# A nanobody against succinate dehydrogenase

The starting design was a nanobody that lay across a helical patch and an adjoining loop of succinate dehydrogenase from a Paracoccaceae bacterium, using all three complementarity-determining regions (CDRs) and part of its framework.

Target: MRVWPLLTVALVVGCAPAQEAMDDVARAQAKGVVTPIVERNFPGTNATVVSDCVIDNASAGEILSIAQASVTGVDERTLKTVSDIIQRPDTINCVFRQGVFLFPEASNNG

Starting design: QVQLQESGGGLVQAGGSLRLSCAASGNTDSIYAMGWYRQAPGKEREFVAAINRDGRTKYADSVKGRFTISRDNAKNTVYLQMNSLKPEDTAVYYCASELGRYWGQGTQVTVSS

On the helical patch, binder Tyr32 in CDR1 rested against target Ile92, Asn93 and Phe96, and CDR2 gathered around target Phe96 and Phe101. In CDR3, binder Leu99 nestled among target Phe42, Ile86, Gln87, Ile92 and Leu102, forming a main-chain hydrogen bond with the last. Along the loop, target Phe103 was cradled by binder Ala33, Tyr37, Phe47, Ala50 and Glu98.

All structures and effects described here were computed from predicted interfaces, not measured. Numbering runs sequentially along each chain rather than by an antibody scheme. Every substitution was made in the binder, starting from the working design, meaning the best one so far.

## Around the target's three phenylalanines

The first variant, p.Gly35Pro/p.Ser97Thr, was predicted to weaken binding greatly. Both original residues, in CDR1 and CDR3 respectively, had only grazed target Phe103, and the variant could not be placed reliably on the target. Proline restricts the backbone and threonine adds a branch beside it, so the pair may have distorted the surface beneath that ring.

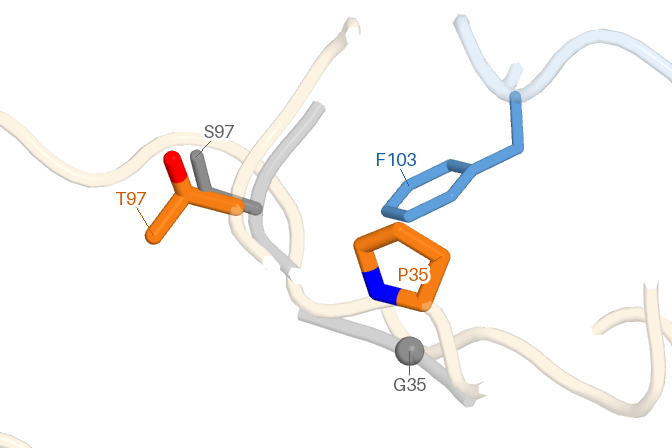
The p.Gly35Pro/p.Ser97Thr variant is laid onto the earlier pose near target Phe103, with old side chains gray, new ones orange and target residues blue. Dashes in these pictures mark polar contacts in a single prediction; the discussion ignores those that don't recur across predictions.

With p.Tyr32Arg/p.Thr57Gln/p.Leu99Phe, the modelled interface deteriorated sharply. Binder Tyr32 and Leu99 had both covered target Ile92, while Thr57 in CDR2 had merely brushed target Phe101. No dependable complex emerged. A charge on the largely nonpolar helical patch or a rigid ring in the leucine's niche could each have been responsible.

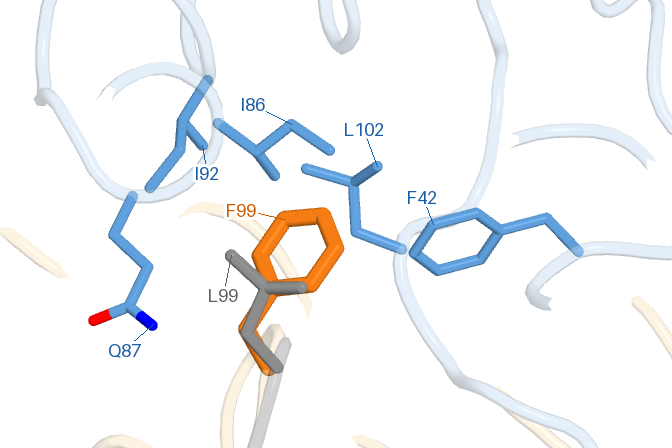
The p.Leu99Phe substitution is overlaid on the earlier pose among target Phe42, Ile86, Gln87, Ile92 and Leu102.

The modelled interaction became much weaker with p.Tyr32Gly/p.Arg56Lys. Glycine removed the ring that had lain against target Ile92, Asn93 and Phe96, and lysine shortened the CDR2 side chain beside target Gly99 while keeping its charge. Lost packing was a plausible cause, although the new arrangement was too uncertain to inspect.

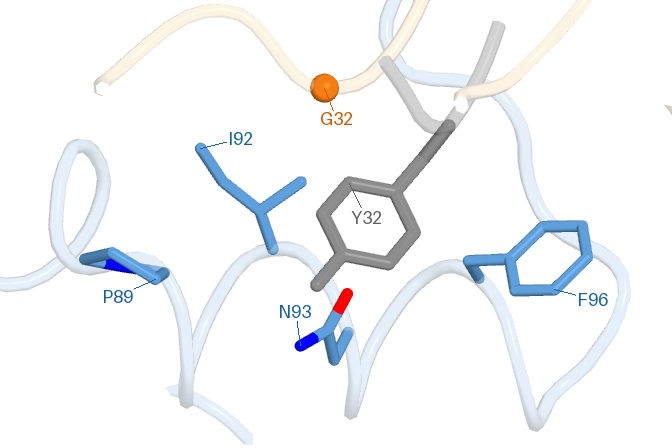
The p.Tyr32Gly substitution is shown with target Pro89, Ile92, Asn93 and Phe96.

Next, p.Ala50Val/p.Leu99Met greatly weakened predicted binding. Binder Ala50 in CDR2 had fitted against target Phe101 and Phe103, and Leu99 had occupied the niche beside target Leu102. Both replacements were hydrophobic, yet the model found no convincing placement, suggesting that shape mattered at one or both sites.

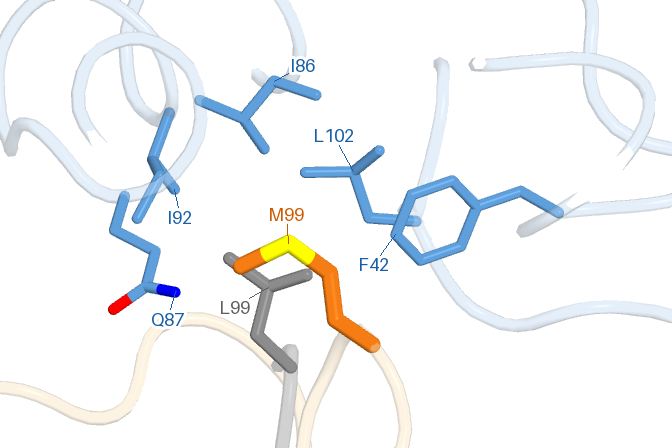
The p.Leu99Met substitution appears among target Phe42, Ile86, Gln87, Ile92 and Leu102.

For p.Asp54Arg/p.Thr57Asn/p.Ser97Thr, the modelled interface was far poorer. Binder Asp54 in CDR2 had leaned on target Phe96, whereas the other two residues had scarcely met the target. The charge reversal was the most drastic chemical change, but without a trustworthy structure its role could not be separated from the others.

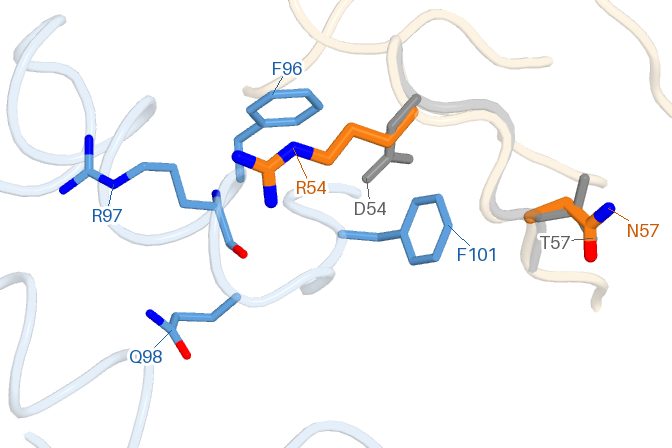
The p.Asp54Arg/p.Thr57Asn substitutions are laid onto the earlier pose near target Phe96, Arg97, Gln98 and Phe101.

## CDR2 and its neighbors at the helix–loop junction

The p.Asn52Gly/p.Arg53Asn variant was predicted to strengthen binding and became the working design. Glycine gave up most of the packing that binder Asn52 had made with target Phe96 and Phe101, while Asn53 kept the arginine's contact with target Phe96. The gains lay elsewhere: binder Arg56 now lay against target Phe96 and hydrogen-bonded to its backbone, and binder Ser30 reached target Pro89. Removing a side chain may have let CDR2 settle more closely, although neither substitution was tested alone.

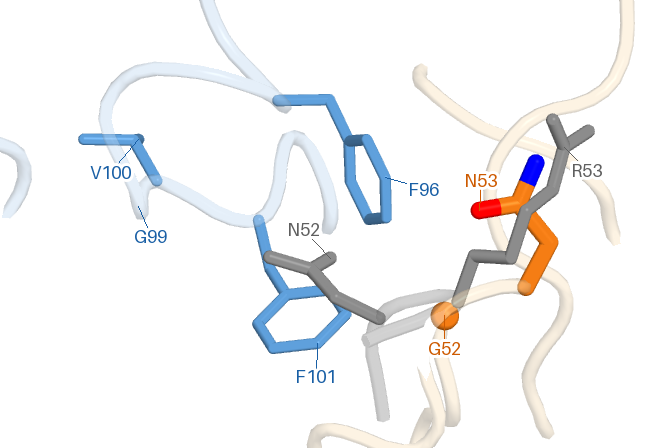
The p.Asn52Gly/p.Arg53Asn substitutions are shown with target Phe96, Gly99, Val100 and Phe101.

On this background, p.Ile51Met/p.Arg56Gln made the modelled interaction much weaker. Binder position 51 hardly met target Phe101 before or after. Binder Arg56, however, had packed along target Phe96, Gly99 and Phe101 and hydrogen-bonded to the backbones of the first two; glutamine retained only the Phe101 contact. Binder Ser30 also left target Pro89, while framework Arg45 gained packing with target Ser107. Arginine's long reach and multiple donor groups probably suited these exposed carbonyls better.

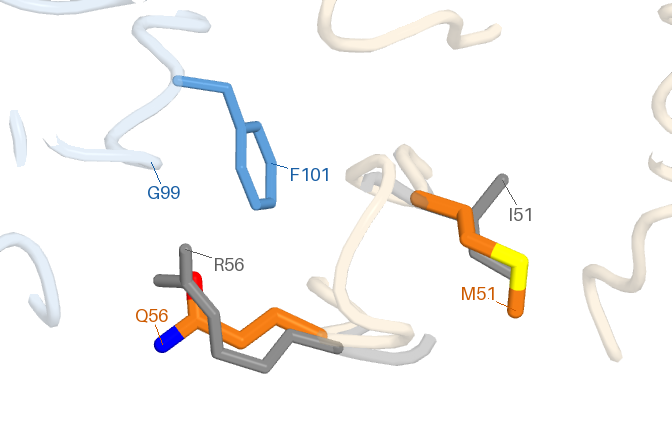
The p.Ile51Met/p.Arg56Gln substitutions appear near target Gly99 and Phe101, with the old binder laid onto the new pose.

A large loss of predicted binding followed p.Ser30Asp/p.Gly52Phe/p.Asn53Arg. These placed a charge where the binder had met target Pro89, put a ring in the small CDR2 site beside target Phe96 and Phe101, and restored the original arginine next to it. No reliable binding mode resulted, perhaps because the ring crowded the junction.

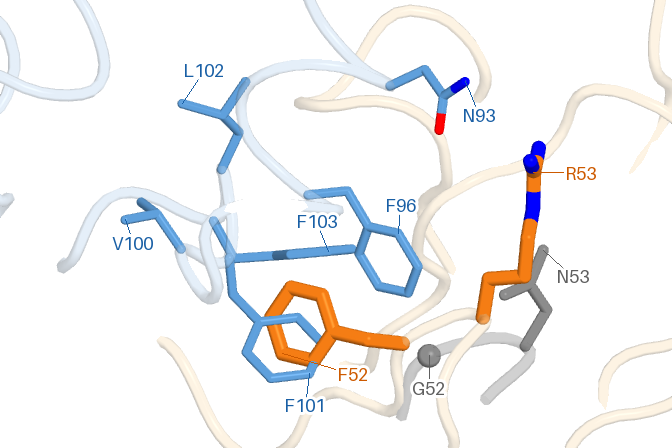
The p.Gly52Phe/p.Asn53Arg substitutions are overlaid on the earlier pose beside target Asn93, Phe96, Phe101 and Phe103.

With p.Tyr32Asn/p.Arg56Ser/p.Arg101Ile, the modelled interface deteriorated severely. Binder Asn32 gained a hydrogen bond to target Asn93 but lost the tyrosine's contact with target Ile92. Binder Ser56 touched only target Phe101, and Ile101 in CDR3 lacked the arginine's hydrogen bond to the backbone of target Gln87. Binder Asn53 also slipped off target Phe96. The new polar contact evidently did not repay these losses.

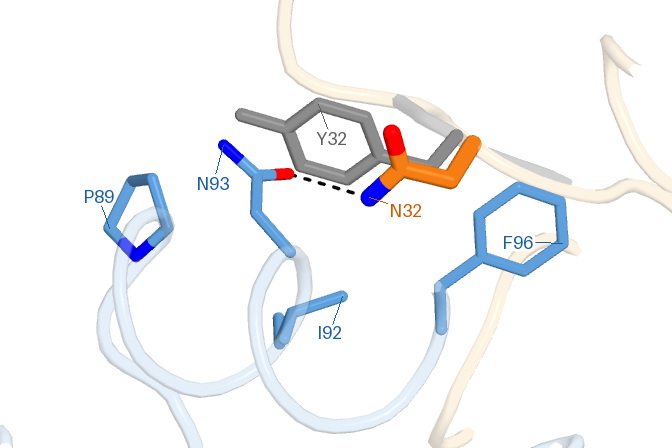
The p.Tyr32Asn substitution is drawn with target Pro89, Ile92, Asn93 and Phe96.

The p.Gly52Asn/p.Arg56Ile/p.Arg101Lys combination was expected to weaken binding substantially. Binder Asn52 and Ile56 both rested on target Phe101, but the hydrogen bonds to the backbones of target Phe96 and Gly99 disappeared. Binder Lys101 only skimmed target Gln87, suggesting that charge alone could not replace arginine there. Binder Asn53 and Asp54 lost target Phe96 and binder Ser30 lost target Pro89, although framework Arg45 gained packing with target Ser107.

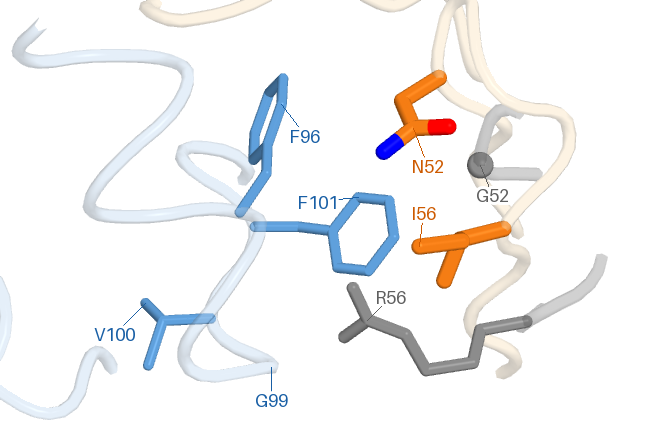
The p.Gly52Asn/p.Arg56Ile substitutions are shown beside target Phe96, Gly99, Val100 and Phe101.

## CDR3 and the hydrophobic center

The modelled interaction weakened steeply with p.Tyr32Lys/p.Thr57Met/p.Glu98Val. Binder Tyr32 had covered the helical patch, Thr57 had been peripheral, and Glu98, despite its charge, had packed against target Ile92, Leu102 and Phe103. The variant's position was unresolved. Valine may have lacked the glutamate's reach, and lysine offered no flat ring for the helix.

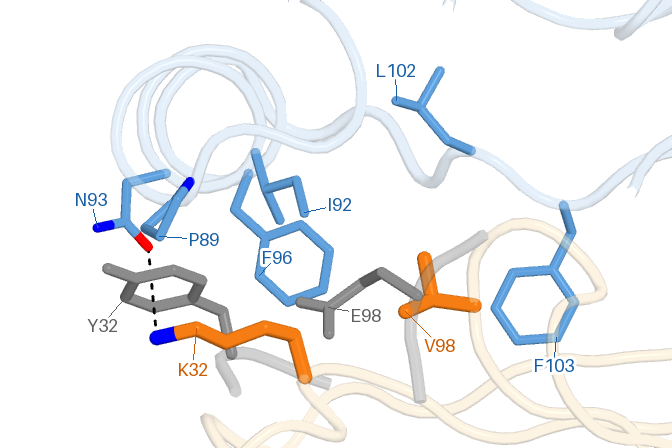
The p.Tyr32Lys/p.Glu98Val substitutions appear with target Ile92, Asn93, Phe96, Leu102 and Phe103.

The p.Tyr32Asn/p.Leu99Ala variant weakened predicted binding, though less drastically. Binder Asn32 again traded contact with target Ile92 for a hydrogen bond to target Asn93. Binder Ala99 kept the main-chain bond to target Leu102, still touched that residue and target Ile92, and added a backbone hydrogen bond to target Gln87. It no longer reached target Phe42 or Ile86, so the smaller side chain apparently preserved the alignment while underfilling the niche.

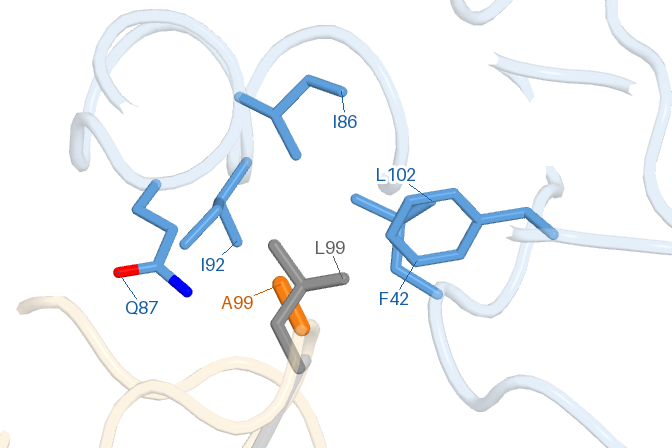
The p.Leu99Ala substitution is shown among target Phe42, Ile86, Gln87, Ile92 and Leu102.

After p.Ser30Gly/p.Ala96Pro/p.Leu99Lys, the modelled interface was much worse. Binder Ser30 had met target Pro89, binder Ala96 had lightly touched target Phe103, and binder Leu99 had filled the nonpolar niche. No credible complex was obtained. Burying a lysine's charge is costly, and proline could also have bent the base of CDR3.

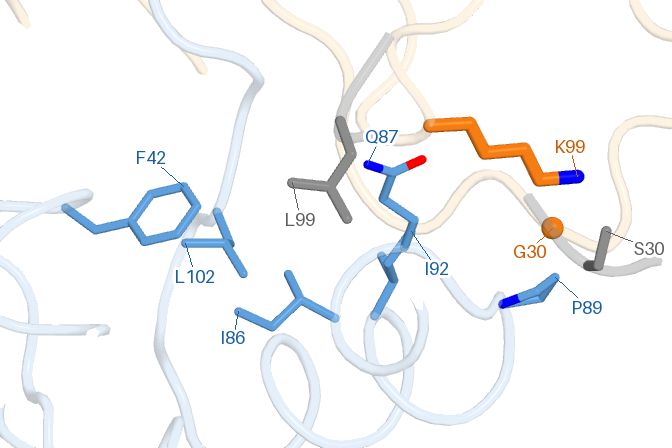
The p.Ser30Gly/p.Leu99Lys substitutions are drawn with target Phe42, Ile86, Pro89, Ile92 and Leu102.

Predicted binding fell heavily with p.Ala33Tyr/p.Ala96Met. Binder Ala33 in CDR1 had sat among target Phe96, Phe101 and Phe103, with binder Ala96 at the edge of the last ring. The variant had no clear placement, possibly because the larger side chains took space that the target's rings needed.

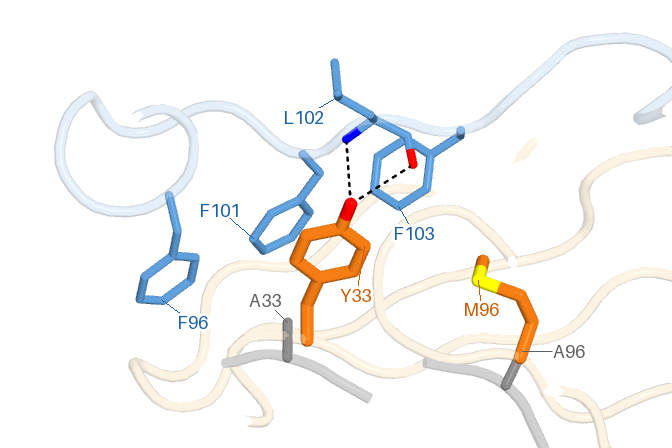
The p.Ala33Tyr/p.Ala96Met substitutions appear beside target Phe96, Phe101, Leu102 and Phe103.

## CDR2 and CDR1 around target Phe96

The p.Gly52Tyr/p.Asp54Gly/p.Arg56Ile variant gave a far weaker modelled interaction. It added bulk where glycine had just brushed target Phe96 and Phe101, removed the aspartate resting on target Phe96, and eliminated the arginine's side-chain hydrogen bond donors. Any of these could have explained why no dependable structure was found.

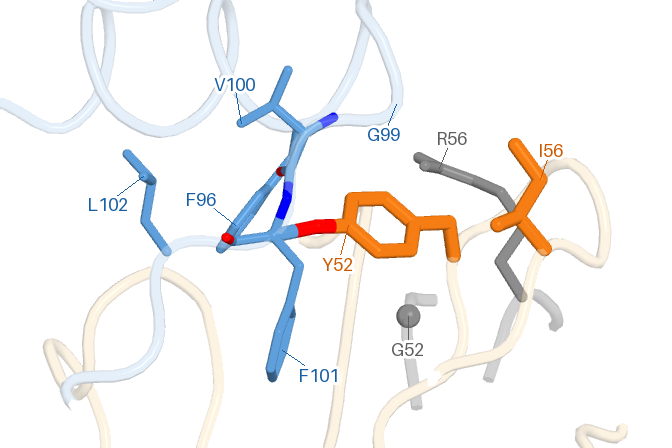
The p.Gly52Tyr/p.Arg56Ile substitutions are shown with target Phe96, Gly99, Val100, Phe101 and Leu102.

With p.Ser30Gly/p.Tyr32Phe/p.Met34Ile, the modelled interface improved, and all three CDR1 substitutions entered the working design. Binder Phe32 kept the tyrosine's contacts with target Ile92, Asn93 and Phe96 and added target Pro89, which binder Gly30 now only grazed. Binder position 34 remained marginal to target Phe103. Packing was lost between binder Phe47 and target Glu105, and between binder Asn53 and target Phe96. A ring without a hydroxyl may have fitted the helical patch better, but its contribution was not isolated.

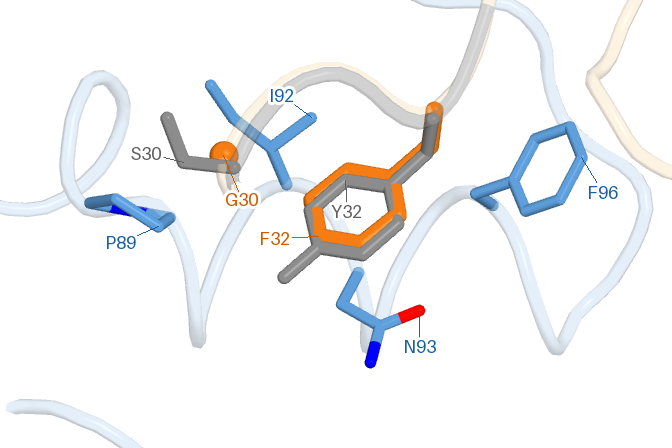
The p.Ser30Gly/p.Tyr32Phe substitutions are drawn beside target Pro89, Ile92, Asn93 and Phe96.

The p.Phe32His/p.Ala50Trp/p.Arg101Thr variant was predicted to weaken binding greatly. Histidine made the ring on the helical patch more polar, tryptophan replaced a small residue against target Phe103, and threonine removed the arginine that had bonded to target Gln87. The complex could not be modelled with confidence, so crowding by tryptophan remained only one possible cause.

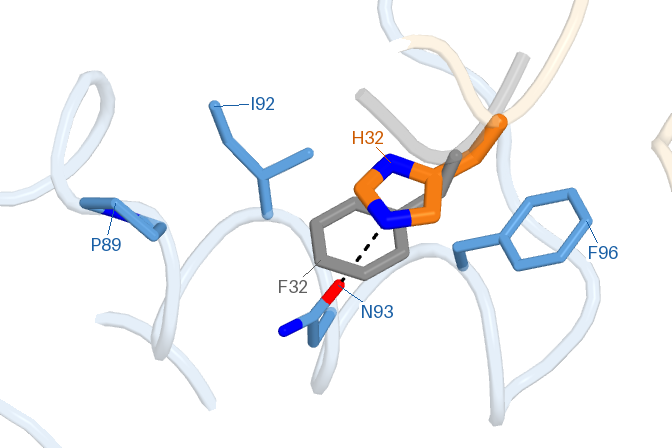
The p.Phe32His substitution is shown with target Pro89, Ile92, Asn93 and Phe96.

## The interface as a whole

The best design carried p.Ser30Gly/p.Tyr32Phe/p.Met34Ile/p.Asn52Gly/p.Arg53Asn. Its modelled interaction was far stronger than that of the starting design, and its interface was predicted with confidence.

Final design: QVQLQESGGGLVQAGGSLRLSCAASGNTDGIFAIGWYRQAPGKEREFVAAIGNDGRTKYADSVKGRFTISRDNAKNTVYLQMNSLKPEDTAVYYCASELGRYWGQGTQVTVSS

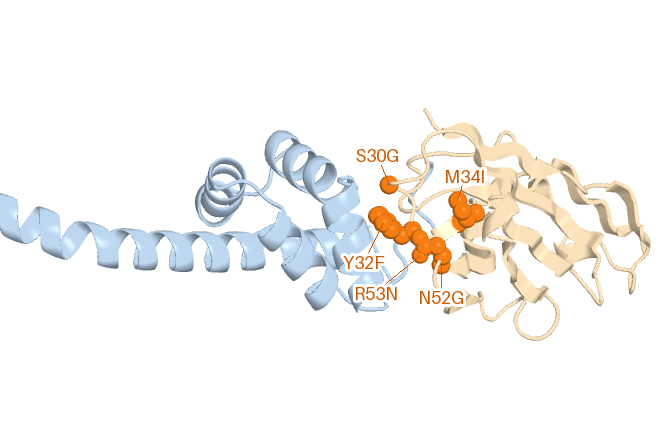
The whole final complex is shown with the target pale blue, the binder pale orange and side chains that differ from the start as orange spheres.

Because every variant combined substitutions, preferences at single positions remained inferences. The predictions favored a binder with a nonpolar aromatic ring at position 32 for the helical patch, and leucine at position 99 to fill the niche while pairing with the backbone of target Leu102. They also favored arginine at binder position 56, reaching the backbones of target Phe96 and Gly99, and at binder position 101, reaching that of target Gln87. Binder Tyr37, Phe47 and Glu98 surrounded target Phe103, while binder Asp54 and Lys58 supported target Phe96 and Phe101, respectively.

Near those target rings, the predictions favored small binder residues: alanine at 33 and 50, and glycine at 52. They disfavored variants that added bulk at these sites, shortened either arginine, put a charge at binder position 32 or 99, or introduced proline at binder position 35 or 96.